Reading a Designed Interface, Round by Round: A Minibinder on a Bacterial DUF1330 Protein

The target is a DUF1330 domain-containing protein from bacteria; DUF stands for "domain of unknown function". The binder is a minibinder, a small designed protein of 87 residues. Here are both sequences.

Target sequence: MAKAYVVAMLKINDAQAMGPYMTAVETTVTDHGGRYLVRGGAQHYTEGDPNPVAVVLEFPDSDSAIEWKSSGAYQEILPFRLDNSEGPLVICDGV

Starting binder sequence: GLSKEARKILEKELEKAREYLRKKGVSEKDIDAVIEGMELVMDGQYDANNGVFYAFSNMPDSKGDPEIYKEVVKLVKEFEKKVKKLQ

Folding the sequences together gives this model.
């Protein structure tokens, strides 16, 4: 089974208001077998003027990633990210 | 851009922030992450909001601590104001 990845390019508009998301999100990820591979690391090269914050999560499979995204624990904190940041996010298969 | 004099002033502010966090009991690894985020703000790569995201995300010891998050937000935003004032 291919692993699954959450890939996002975000701009944070209000870091203060994102606090509840920032302090709780990692536990939601690890509870579903996921881990961060990239979390706001400095960008050494860009094309196309991307958003400044890159995030990559790895999950053992797409079912795990979807269960995470749909979980009550994640959904409870998700509005703090959606209301205080912008940018694309996708869940897709790895190779 | 920042002059050499402005950069020296801001580097002293980074040392003050390090000492402040040390007095709060923040680990050296976590402090390093905050200073790195502030350096990205000083270099113009991030604004304060994205600098906070970087800093907090790279703090191995404090990721679940809302009071530390609040302190990081305060430090980085105050630092950004000083950067803008010296530009």
């Amino acid at each position: 089974m291919a692993k699954a990845y959450v890939v996002a390019m975000l701009k944070i508009n209000d870091a203060q208001a994102m606090g509840p998301y920032m302090t709780a999100v990692e536990t939601t990820v690890t509870d579903h077998g996921g881990r961060y591979l990239v979390r706001g690391g400095a960008q050494h090269y860009t094309e196309g003027d991307p958003n400044p914050v890159a995030v990559v999560l790895e999950f053992p499979d797409s079912d795990s990633a979807i269960e995470w995204k749909s979980s009550g624990a994640y959904q409870e904190i998700l509005p703090f990210r959606l209301d205080n940041s912008e940018g694309p996010l996708v869940i897709c298969d790895g190779v | 851009g920042l002059s050499k004099e402005a950069r020296k002033i801001l580097e002293k502010e980074l040392e003050k922030a390090r000492e402040y966090l040390r007095k709060k009991g923040v680990s050296e690894k976590d402090i390093d992450a905050v200073i790195e985020g502030m350096e990205l703000v000083m270099d113009g790569q991030y604004d304060a909001n994205n600098g906070v995201f970087y800093a907090f995300s790279n703090m191995p010891d404090s990721k679940g601590d809302p009071e530390i998050y609040k302190e990081v937000v305060k430090l980085v935003k105050e630092f950004e104001k000083k950067v803008k004032k010296l530009q």

Every structure and outcome below is a computer estimate of binding; none of it has been measured.

The site on the target combines several surfaces. Helical residues Ala15, Gln16, Met18, Gly19, Met22, Thr23 and Glu26 form one part. Strand residues Arg39, Val53 and Val55 form another. Loop residues Lys11 to Asp14, Gly40 to Gln43 and Pro52 complete it. The starting binder meets this site mostly with its third helix. There, Phe53 lies over Ile12, Met22, Arg39, Gly40, Val53 and Val55 of the target, while Asn49 and Asn50 hydrogen-bond to the target's backbone. Tyr69 and Val73 on the binder's fourth helix reach the target's helical face, and Lys63, in a loop, pairs with Glu26.

Each round makes two substitutions in the best design so far. Before reading the outcome, try to guess it from the residues involved.

Round 1. The substitutions are tyrosine in place of Phe56 and glutamate in place of Lys77. Phe56, on the binder's third helix, rests against Met22 and Thr23 of the target. Lys77, on the fourth helix, only grazes Asp14 and Gln16. The annotation for this pair: probably a neutral change. Tyr56 keeps both of the old contacts, and Glu77 has no lasting contact at all. Tyrosine is still a large aromatic, which may be why the swap is tolerated. The starting design remains the best so far.

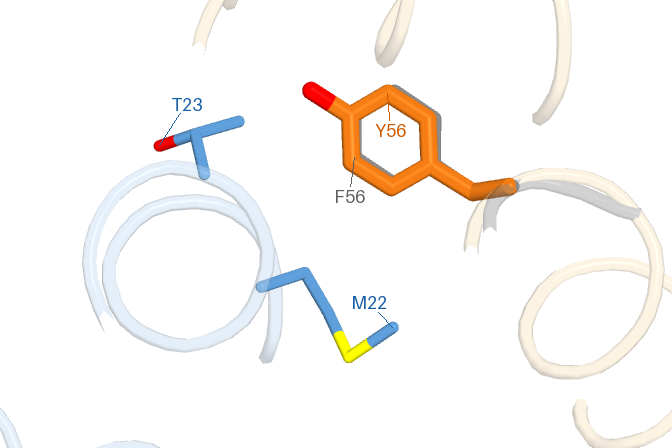
Tyrosine in place of Phe56, with the old side chain gray, the new one orange and the target's Met22 and Thr23 blue. Throughout, dashed lines are the polar contacts of just the one model drawn; the description keeps to bonds found in a majority of the models.

Round 2. Here tyrosine takes the place of Asn49, and arginine that of Lys63. Asn49 sits at the start of the third helix, against the target's Ile12, Asp14 and Ala15, and its side chain hydrogen-bonds to the backbone of Asn13 and Ala15. Lys63 forms a salt bridge with Glu26, although the positive Arg39 is close by. The pair yields a binder that, compared to the best design so far, is predicted to grip the target less firmly. Tyr49 still covers the same stretch of the target but loses both hydrogen bonds, a likely cost. Arg63 keeps the salt bridge. The starting design stays in place.

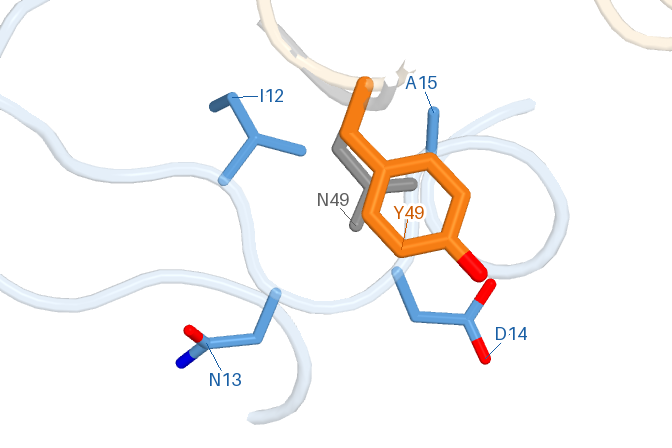
Tyrosine in place of Asn49, beside the target's Ile12, Asn13, Asp14 and Ala15.

Round 3. Valine replaces Asn49, with its two backbone hydrogen bonds, and alanine replaces Gly64, a loop residue that just skims Thr23 of the target. This variant's grip on the target is predicted to be looser than before. Val49 touches only Ile12. Being nonpolar, its side chain cannot make the hydrogen bonds that asparagine made, which probably hurts. Some contacts appear elsewhere, such as Tyr46 against Ala42, while others vanish, including one of Tyr46's hydrogen bonds. Ala64 changes little by contact. The starting design is kept.

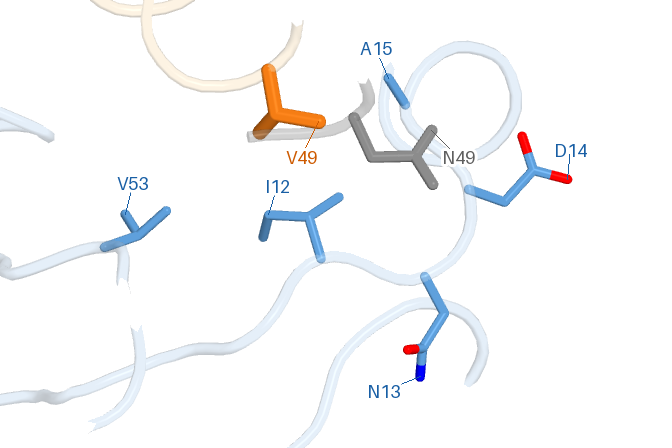
Valine in place of Asn49, with the target's Ile12, Asn13, Asp14, Ala15 and Val53.

Round 4. Two neighbors on the third helix change: aspartate in place of Phe53 and phenylalanine in place of Tyr54. Phe53 is the broad aromatic lying over Ile12, Met22, Arg39, Gly40, Val53 and Val55; Tyr54 rests on Gly41. The grip of this variant on the target is predicted to loosen. Asp53 reaches only Ile12 and Val53, while Phe54 keeps Gly41 and adds Ala42. A small charged group is a poor match for a largely greasy pocket, so Asp53 is the likelier culprit, though the round does not separate the two. The starting design is still the one to beat.

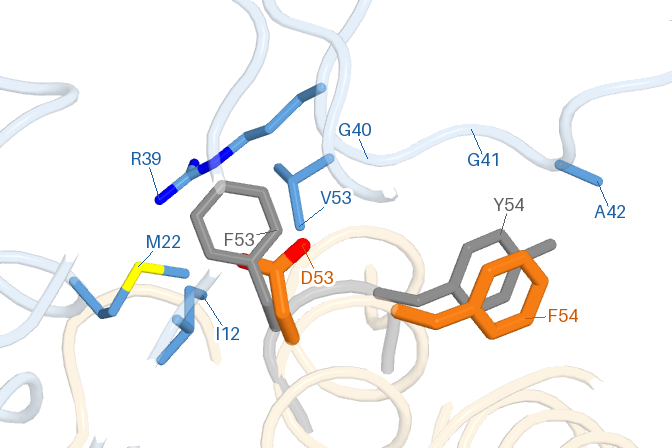
Aspartate in place of Phe53 and phenylalanine in place of Tyr54, near the target's Ile12, Met22, Arg39, Gly40, Gly41, Ala42 and Val53.

Round 5. Leucine now takes the place of Phe53, and glutamine that of Asp65, a loop residue that hardly meets Thr23 of the target. The affinity of this variant, set against the best design so far, is predicted to come out behind. Leu53 is greasy like phenylalanine but smaller, and it holds on to only Ile12 and Met22. The likely reason is that lost coverage, since Gln65 touches the target no more than Asp65 did. The starting design carries on unchanged.

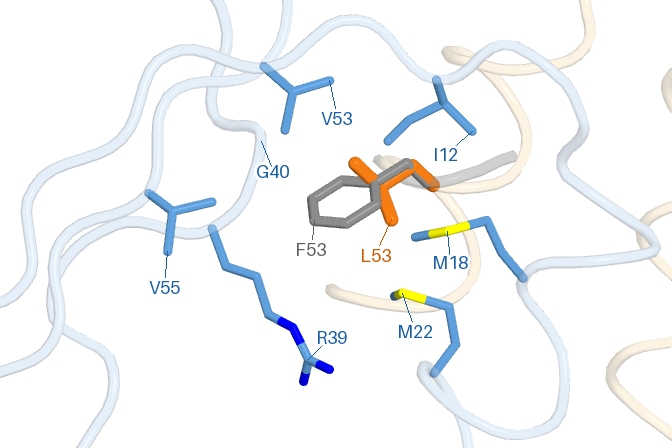
Leucine in place of Phe53, among the target's Ile12, Met18, Met22, Arg39, Gly40, Val53 and Val55.

Round 6. The substitutions are aspartate in place of Asn49, which hydrogen-bonds to the backbone of Asn13 and Ala15, and isoleucine in place of Phe56, which sits on Met22 and Thr23. The annotation here: probably a worse binder. Asp49 keeps the hydrogen bond to Ala15 but not the one to Asn13, and its negative charge lies close to the target's Asp14. Ile56 keeps Met22 and loses Thr23. Either change could contribute, and this round cannot say which matters more. The starting design remains the reference.

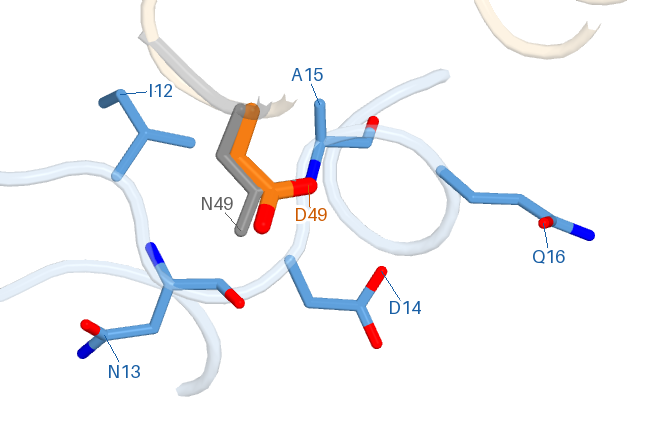
Aspartate in place of Asn49, with the target's Ile12, Asn13, Asp14, Ala15 and Gln16.

Round 7. Aspartate goes in at two adjacent positions, replacing both Asn49 and Asn50. Asn49 has the contacts already described; Asn50 hydrogen-bonds to the backbone of Ile12 and lies against Pro52 and Val53 of the target. The double substitution yields a binder that, compared to the best design so far, is predicted to grip the target more firmly. Asp50 keeps its old contacts and adds a salt bridge with the target's Lys11, and the unchanged Asp47 now forms one with Lys11 too. Opposite charges meeting at Lys11 probably explain the gain, even though Asp49 still sits near Asp14. Both aspartates are carried forward in a new best design.

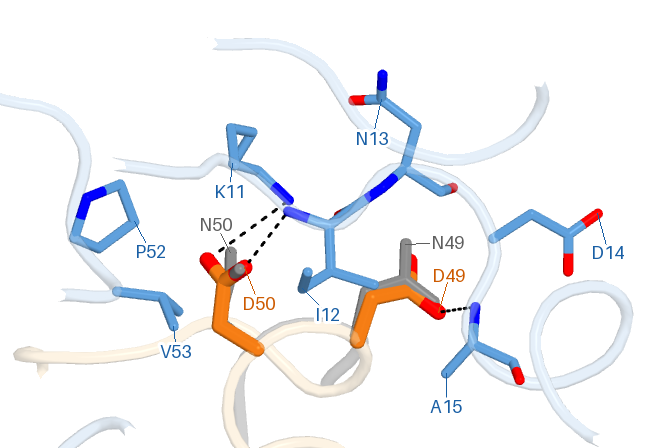
Aspartate in place of both Asn49 and Asn50, with the target's Lys11, Ile12, Asn13, Asp14, Ala15, Pro52 and Val53.

Round 8. Serine replaces Phe53, which in the current best lies on Ile12, Met18, Met22, Val53 and Val55, and glutamine replaces Val73, which rests on Gln16 from the fourth helix. This variant's grip on the target is predicted to be much looser than before. The model finds no dependable placement for it, so its new contacts cannot be read. Serine is small and polar and cannot fill the space of a phenylalanine, which is a plausible cause, but the change at Val73 may also contribute. The design with Asp49 and Asp50 stays.

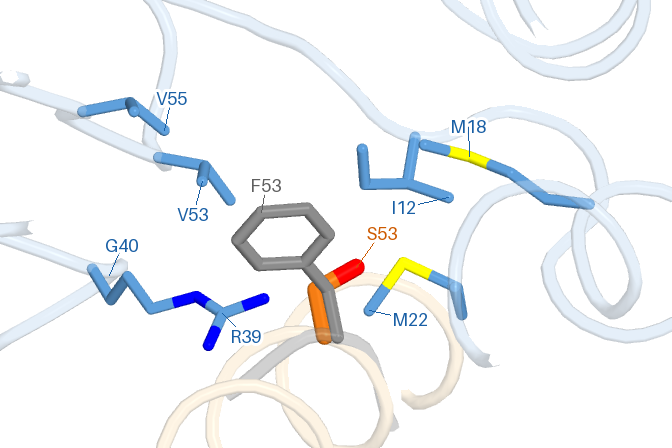
Serine in place of Phe53, laid onto the earlier design's pose, with the target's Ile12, Met18, Met22, Arg39, Gly40, Val53 and Val55.

Round 9. Glutamate takes the place of Asp47, the loop residue paired with Lys11, and also of Asn58, whose side chain hydrogen-bonds to the backbone of Arg39 near the end of the third helix. The grip of this variant on the target is predicted to loosen. Glu47 keeps the salt bridge with Lys11, so charge at that position is preserved. Glu58, however, now only brushes Arg39, and the hydrogen bond is gone. That loss is the more visible one, although the two substitutions were not tested apart. The best design so far is unchanged.

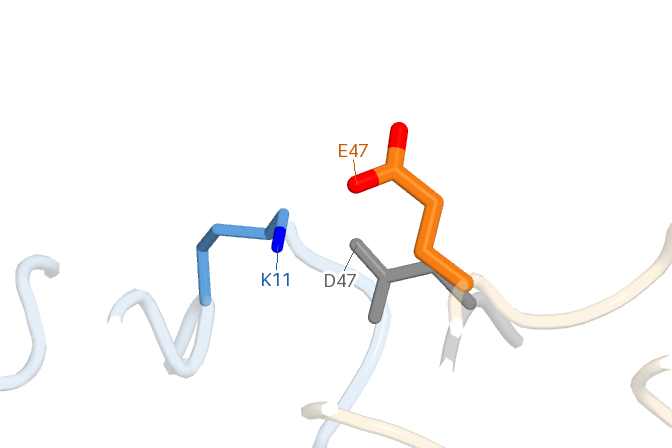
Glutamate in place of Asp47, facing the target's Lys11.

Round 10. Tryptophan replaces Asp50, which bridges to Lys11 and hydrogen-bonds to the backbone of Ile12, and tyrosine replaces Ser57, whose own backbone hydrogen-bonds to Arg39. The affinity of this variant, set against the best design so far, is predicted to come out far behind. No trustworthy arrangement of the complex emerges, so there are no new contacts to compare. Tryptophan carries no charge to offer Lys11 and is far bulkier than aspartate, which may be part of the problem; Tyr57 adds bulk as well. The best design so far is retained.

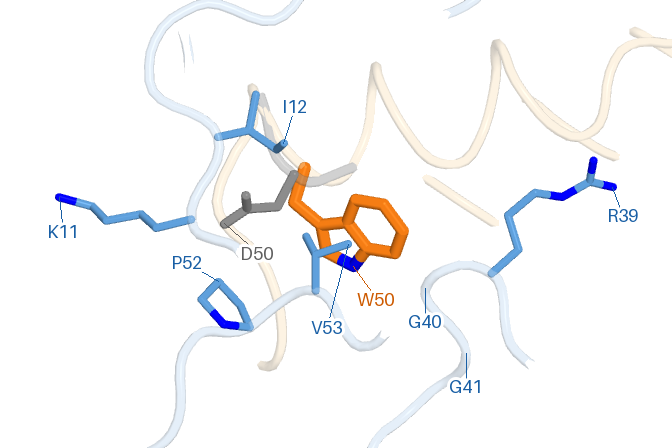
Tryptophan in place of Asp50, with the target's Lys11, Ile12, Arg39, Gly40, Gly41, Pro52 and Val53.

Round 11. Asparagine returns in place of Asp49, which hydrogen-bonds to the backbone of Ala15 with Asp14's like charge nearby. Lysine replaces Glu78, a fourth-helix residue with no lasting contact to the target. The annotation: probably a neutral change. Asn49 regains the hydrogen bond to the backbone of Asn13 and sheds the clash of charge, yet the prediction barely moves. Either residue seems to serve at this position, and Lys78 makes no lasting contact either. Asp49 therefore stays in the best design so far.

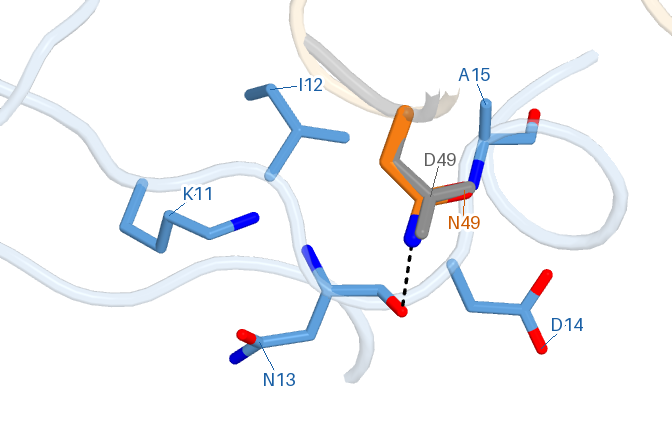
Asparagine in place of Asp49, with the target's Lys11, Ile12, Asn13, Asp14 and Ala15.

Round 12. Glutamate replaces Asp50, keeping the charge but lengthening the side chain, and alanine replaces Ser57, which lies against Arg39 and hydrogen-bonds to it through its backbone. Together they yield a binder that, compared to the best design so far, is predicted to grip the target less firmly. Glu50 touches only Pro52 and Val53; the salt bridge with Lys11 and the hydrogen bond to Ile12 are both lost. Asp47 loses its link to Lys11 as well. The longer acid apparently does not suit this spot, though Ala57, which loses the hydrogen bond to Arg39, may share the blame. Asp50 and Ser57 are kept.

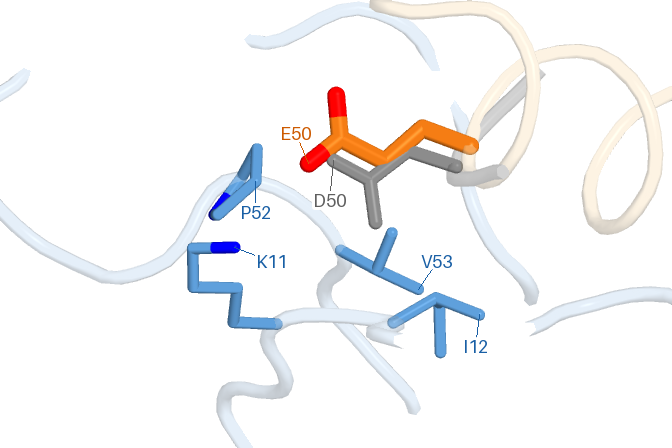
Glutamate in place of Asp50, near the target's Lys11, Ile12, Pro52 and Val53.

Round 13. Phenylalanine takes the place of Gln45, a loop residue that lies on Ala42 and Gln43 and hydrogen-bonds to the backbone of Gln43. Isoleucine takes that of Phe56, which rests on Met22 and Thr23. This variant's grip on the target is predicted to be looser than before. Phe45 keeps Ala42 but, lacking a polar group, cannot hydrogen-bond through its side chain. Ile56 keeps Met22 and gives up Thr23. Both losses plausibly count. The best design so far does not change.

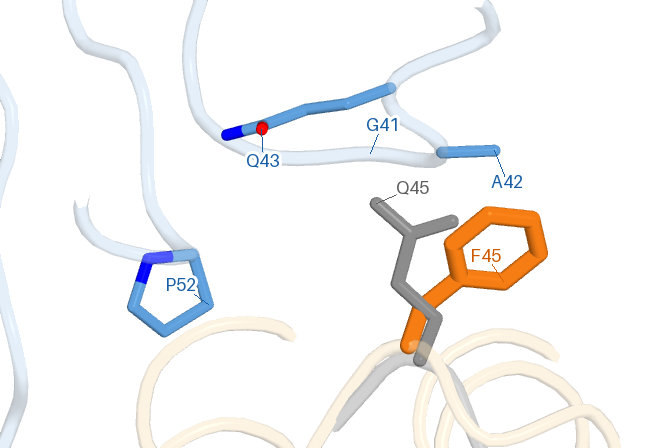
Phenylalanine in place of Gln45, with the target's Gly41, Ala42, Gln43 and Pro52.

Round 14. Asparagine replaces Leu40, a second-helix residue resting on Ala42 of the target, and isoleucine replaces Phe56 on the third helix, over Met22 and Thr23. The grip of this variant on the target is predicted to loosen markedly. Asn40 has no lasting contact with the target, and Gln45 drops away from Ala42 too. Ile56 again holds only Met22. Trading a greasy side chain for a polar one beside Ala42 is a likely contributor, but its share cannot be isolated. The same best design continues.

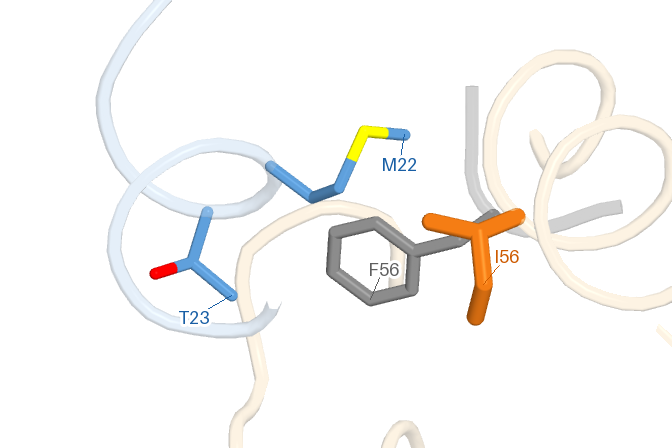
Isoleucine in place of Phe56, beside the target's Met22 and Thr23.

Round 15. Serine replaces Gln45, with its hydrogen bond to the backbone of Gln43, and phenylalanine replaces Asp49, which lies along Ile12, Asn13, Asp14 and Ala15. The affinity of this variant, set against the best design so far, is predicted to come out far behind. The modelled complex is too uncertain for its contacts to be trusted. One plausible factor is that phenylalanine's side chain cannot hydrogen-bond to the target's backbone as Asp49 does, but the shorter Ser45 could matter too. Neither substitution is carried forward.

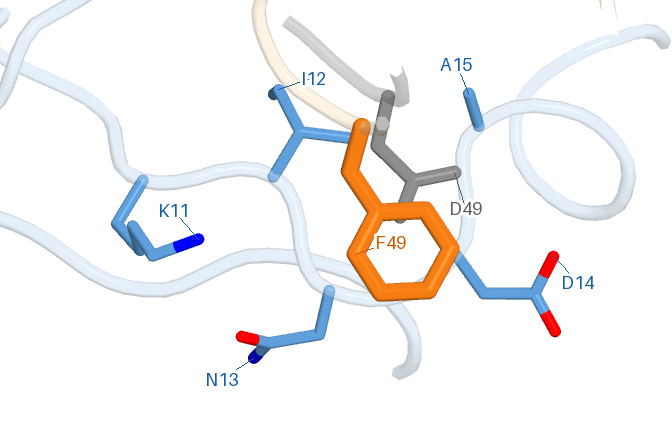
Phenylalanine in place of Asp49, with the target's Lys11, Ile12, Asn13, Asp14 and Ala15.

Round 16. Histidine takes the place of Tyr46, a loop residue that hydrogen-bonds to the backbone of Gly40 and lies on Pro52 and Val53. Tyrosine takes that of Phe56, over Met22 and Thr23. The annotation: probably a better binder. His46 keeps the hydrogen bond and Pro52 but gives up Val53, and Tyr56 has the same contacts as phenylalanine. Asn58 newly rests on Arg39. These contacts do not fully explain the gain. Tyrosine at 56 looked neutral in Round 1, which hints at His46, but that was in a different design. Both substitutions join the best design so far.

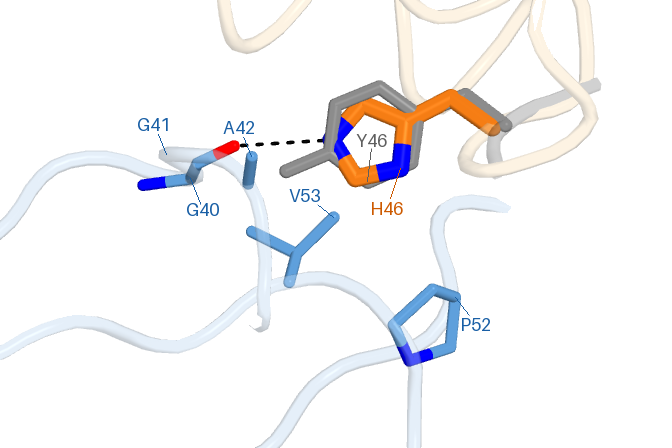
Histidine in place of Tyr46, with the target's Gly40, Gly41, Ala42, Pro52 and Val53.

Round 17. Glutamine replaces His46, which holds the backbone of Gly40 and rests on Pro52, and glutamine also replaces Asp65, which only skims Thr23. The pair yields a binder that, compared to the best design so far, is predicted to grip the target less firmly. Gln46 keeps the hydrogen bond to Gly40 but leaves Pro52, and Asn58 moves off Arg39. The missing ring against Pro52 is the probable reason, as Gln65 touches the target no differently from Asp65. His46 stays.

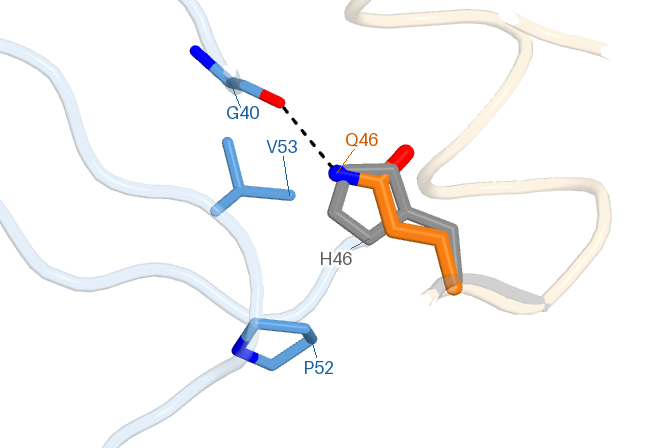
Glutamine in place of His46, with the target's Gly40, Pro52 and Val53.

Round 18. Asparagine goes in at two places: for Glu11 on the first helix, which has no lasting contact with the target, and for Asp47, which forms a salt bridge with Lys11. This variant's grip on the target is predicted to be looser than before. Asn47 makes no lasting contact, and Asp50 loses its own salt bridge with Lys11. Removing a negative charge near a lysine probably accounts for much of this, since position 11 of the binder is away from the contacts. Asp47 is kept.

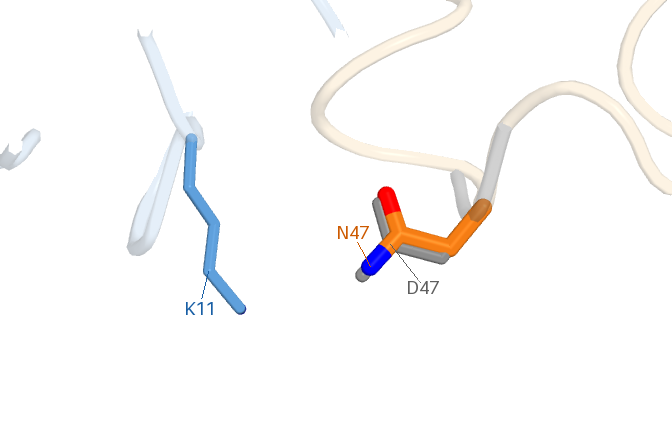
Asparagine in place of Asp47, near the target's Lys11.

Round 19. Glycine replaces Gln45, which lies on Ala42 and hydrogen-bonds to the backbone of Gln43, and asparagine replaces Asp50, which bridges to Lys11. The grip of this variant on the target is predicted to loosen sharply. Gly45 has no side chain and makes no lasting contact. Asn50 still hydrogen-bonds to the backbone of Ile12 but has no charge for Lys11, and Asp47 loses its salt bridge as well. His46 also lets go of Gly40. Both substitutions remove something useful, so the loss probably has more than one source.

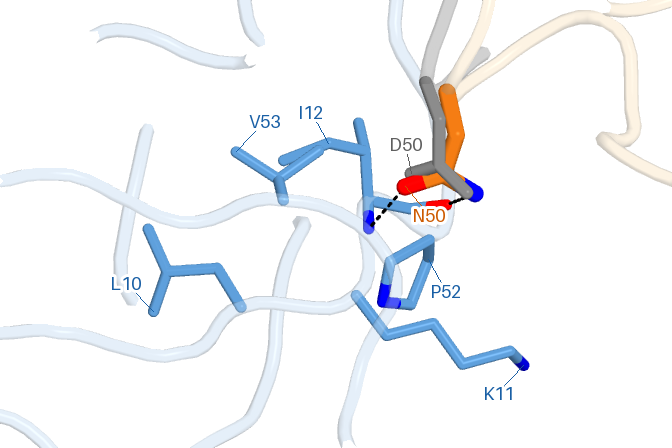
Asparagine in place of Asp50, with the target's Leu10, Lys11, Ile12, Pro52 and Val53.

The best design overall is the one from Round 16. It differs from the start by histidine at 46, aspartate at 49 and 50, and tyrosine at 56, and it is predicted to bind far better than the starting design.

Final binder sequence: GLSKEARKILEKELEKAREYLRKKGVSEKDIDAVIEGMELVMDGQHDADDGVFYAYSNMPDSKGDPEIYKEVVKLVKEFEKKVKKLQ

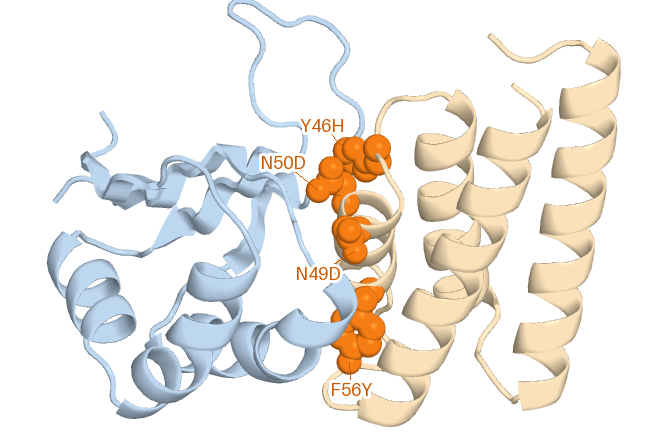
The whole final complex, with the target pale blue, the binder pale orange and the side chains that differ from the start shown as orange spheres.

What does this target want from a binder? The predictions favor a large aromatic at the center of the third helix. Phe53 covers Ile12, Met18, Met22, Arg39, Val53 and Val55 of the target, and aspartate, leucine and serine there all came with a predicted loss. Position 56, over Met22 and Thr23, also appears to favor an aromatic: phenylalanine and tyrosine both serve, while every variant with isoleucine was predicted worse, always alongside another substitution.

Around Lys11 the predictions favor negative charge. Aspartate suits position 50, where asparagine, glutamate and tryptophan all appeared in weaker variants. Position 47 also seems to need its acid; glutamate keeps the salt bridge there, but it was tested only alongside a change at Asn58.

Next to these, position 49 favors a small polar side chain that can hydrogen-bond to the target's backbone. Asparagine and aspartate look interchangeable, whereas valine, tyrosine and phenylalanine came with losses. In the loop before the helix, Gln45 appears worth keeping for its hold on Gln43, and a ring at position 46 for its contact with Pro52, with histidine the current choice. Leu40 probably helps by covering Ala42.

What to avoid, on these predictions, is a small or charged side chain at position 53, the loss of acids facing Lys11, and greasy replacements where a side chain hydrogen-bonds to the target's backbone. Because substitutions were made in pairs, several of these lessons remain tentative. Tyr69, which spans Ala15, Gly19, Met22 and Thr23 in the final model, was never varied, so its importance is only suggested by its contacts.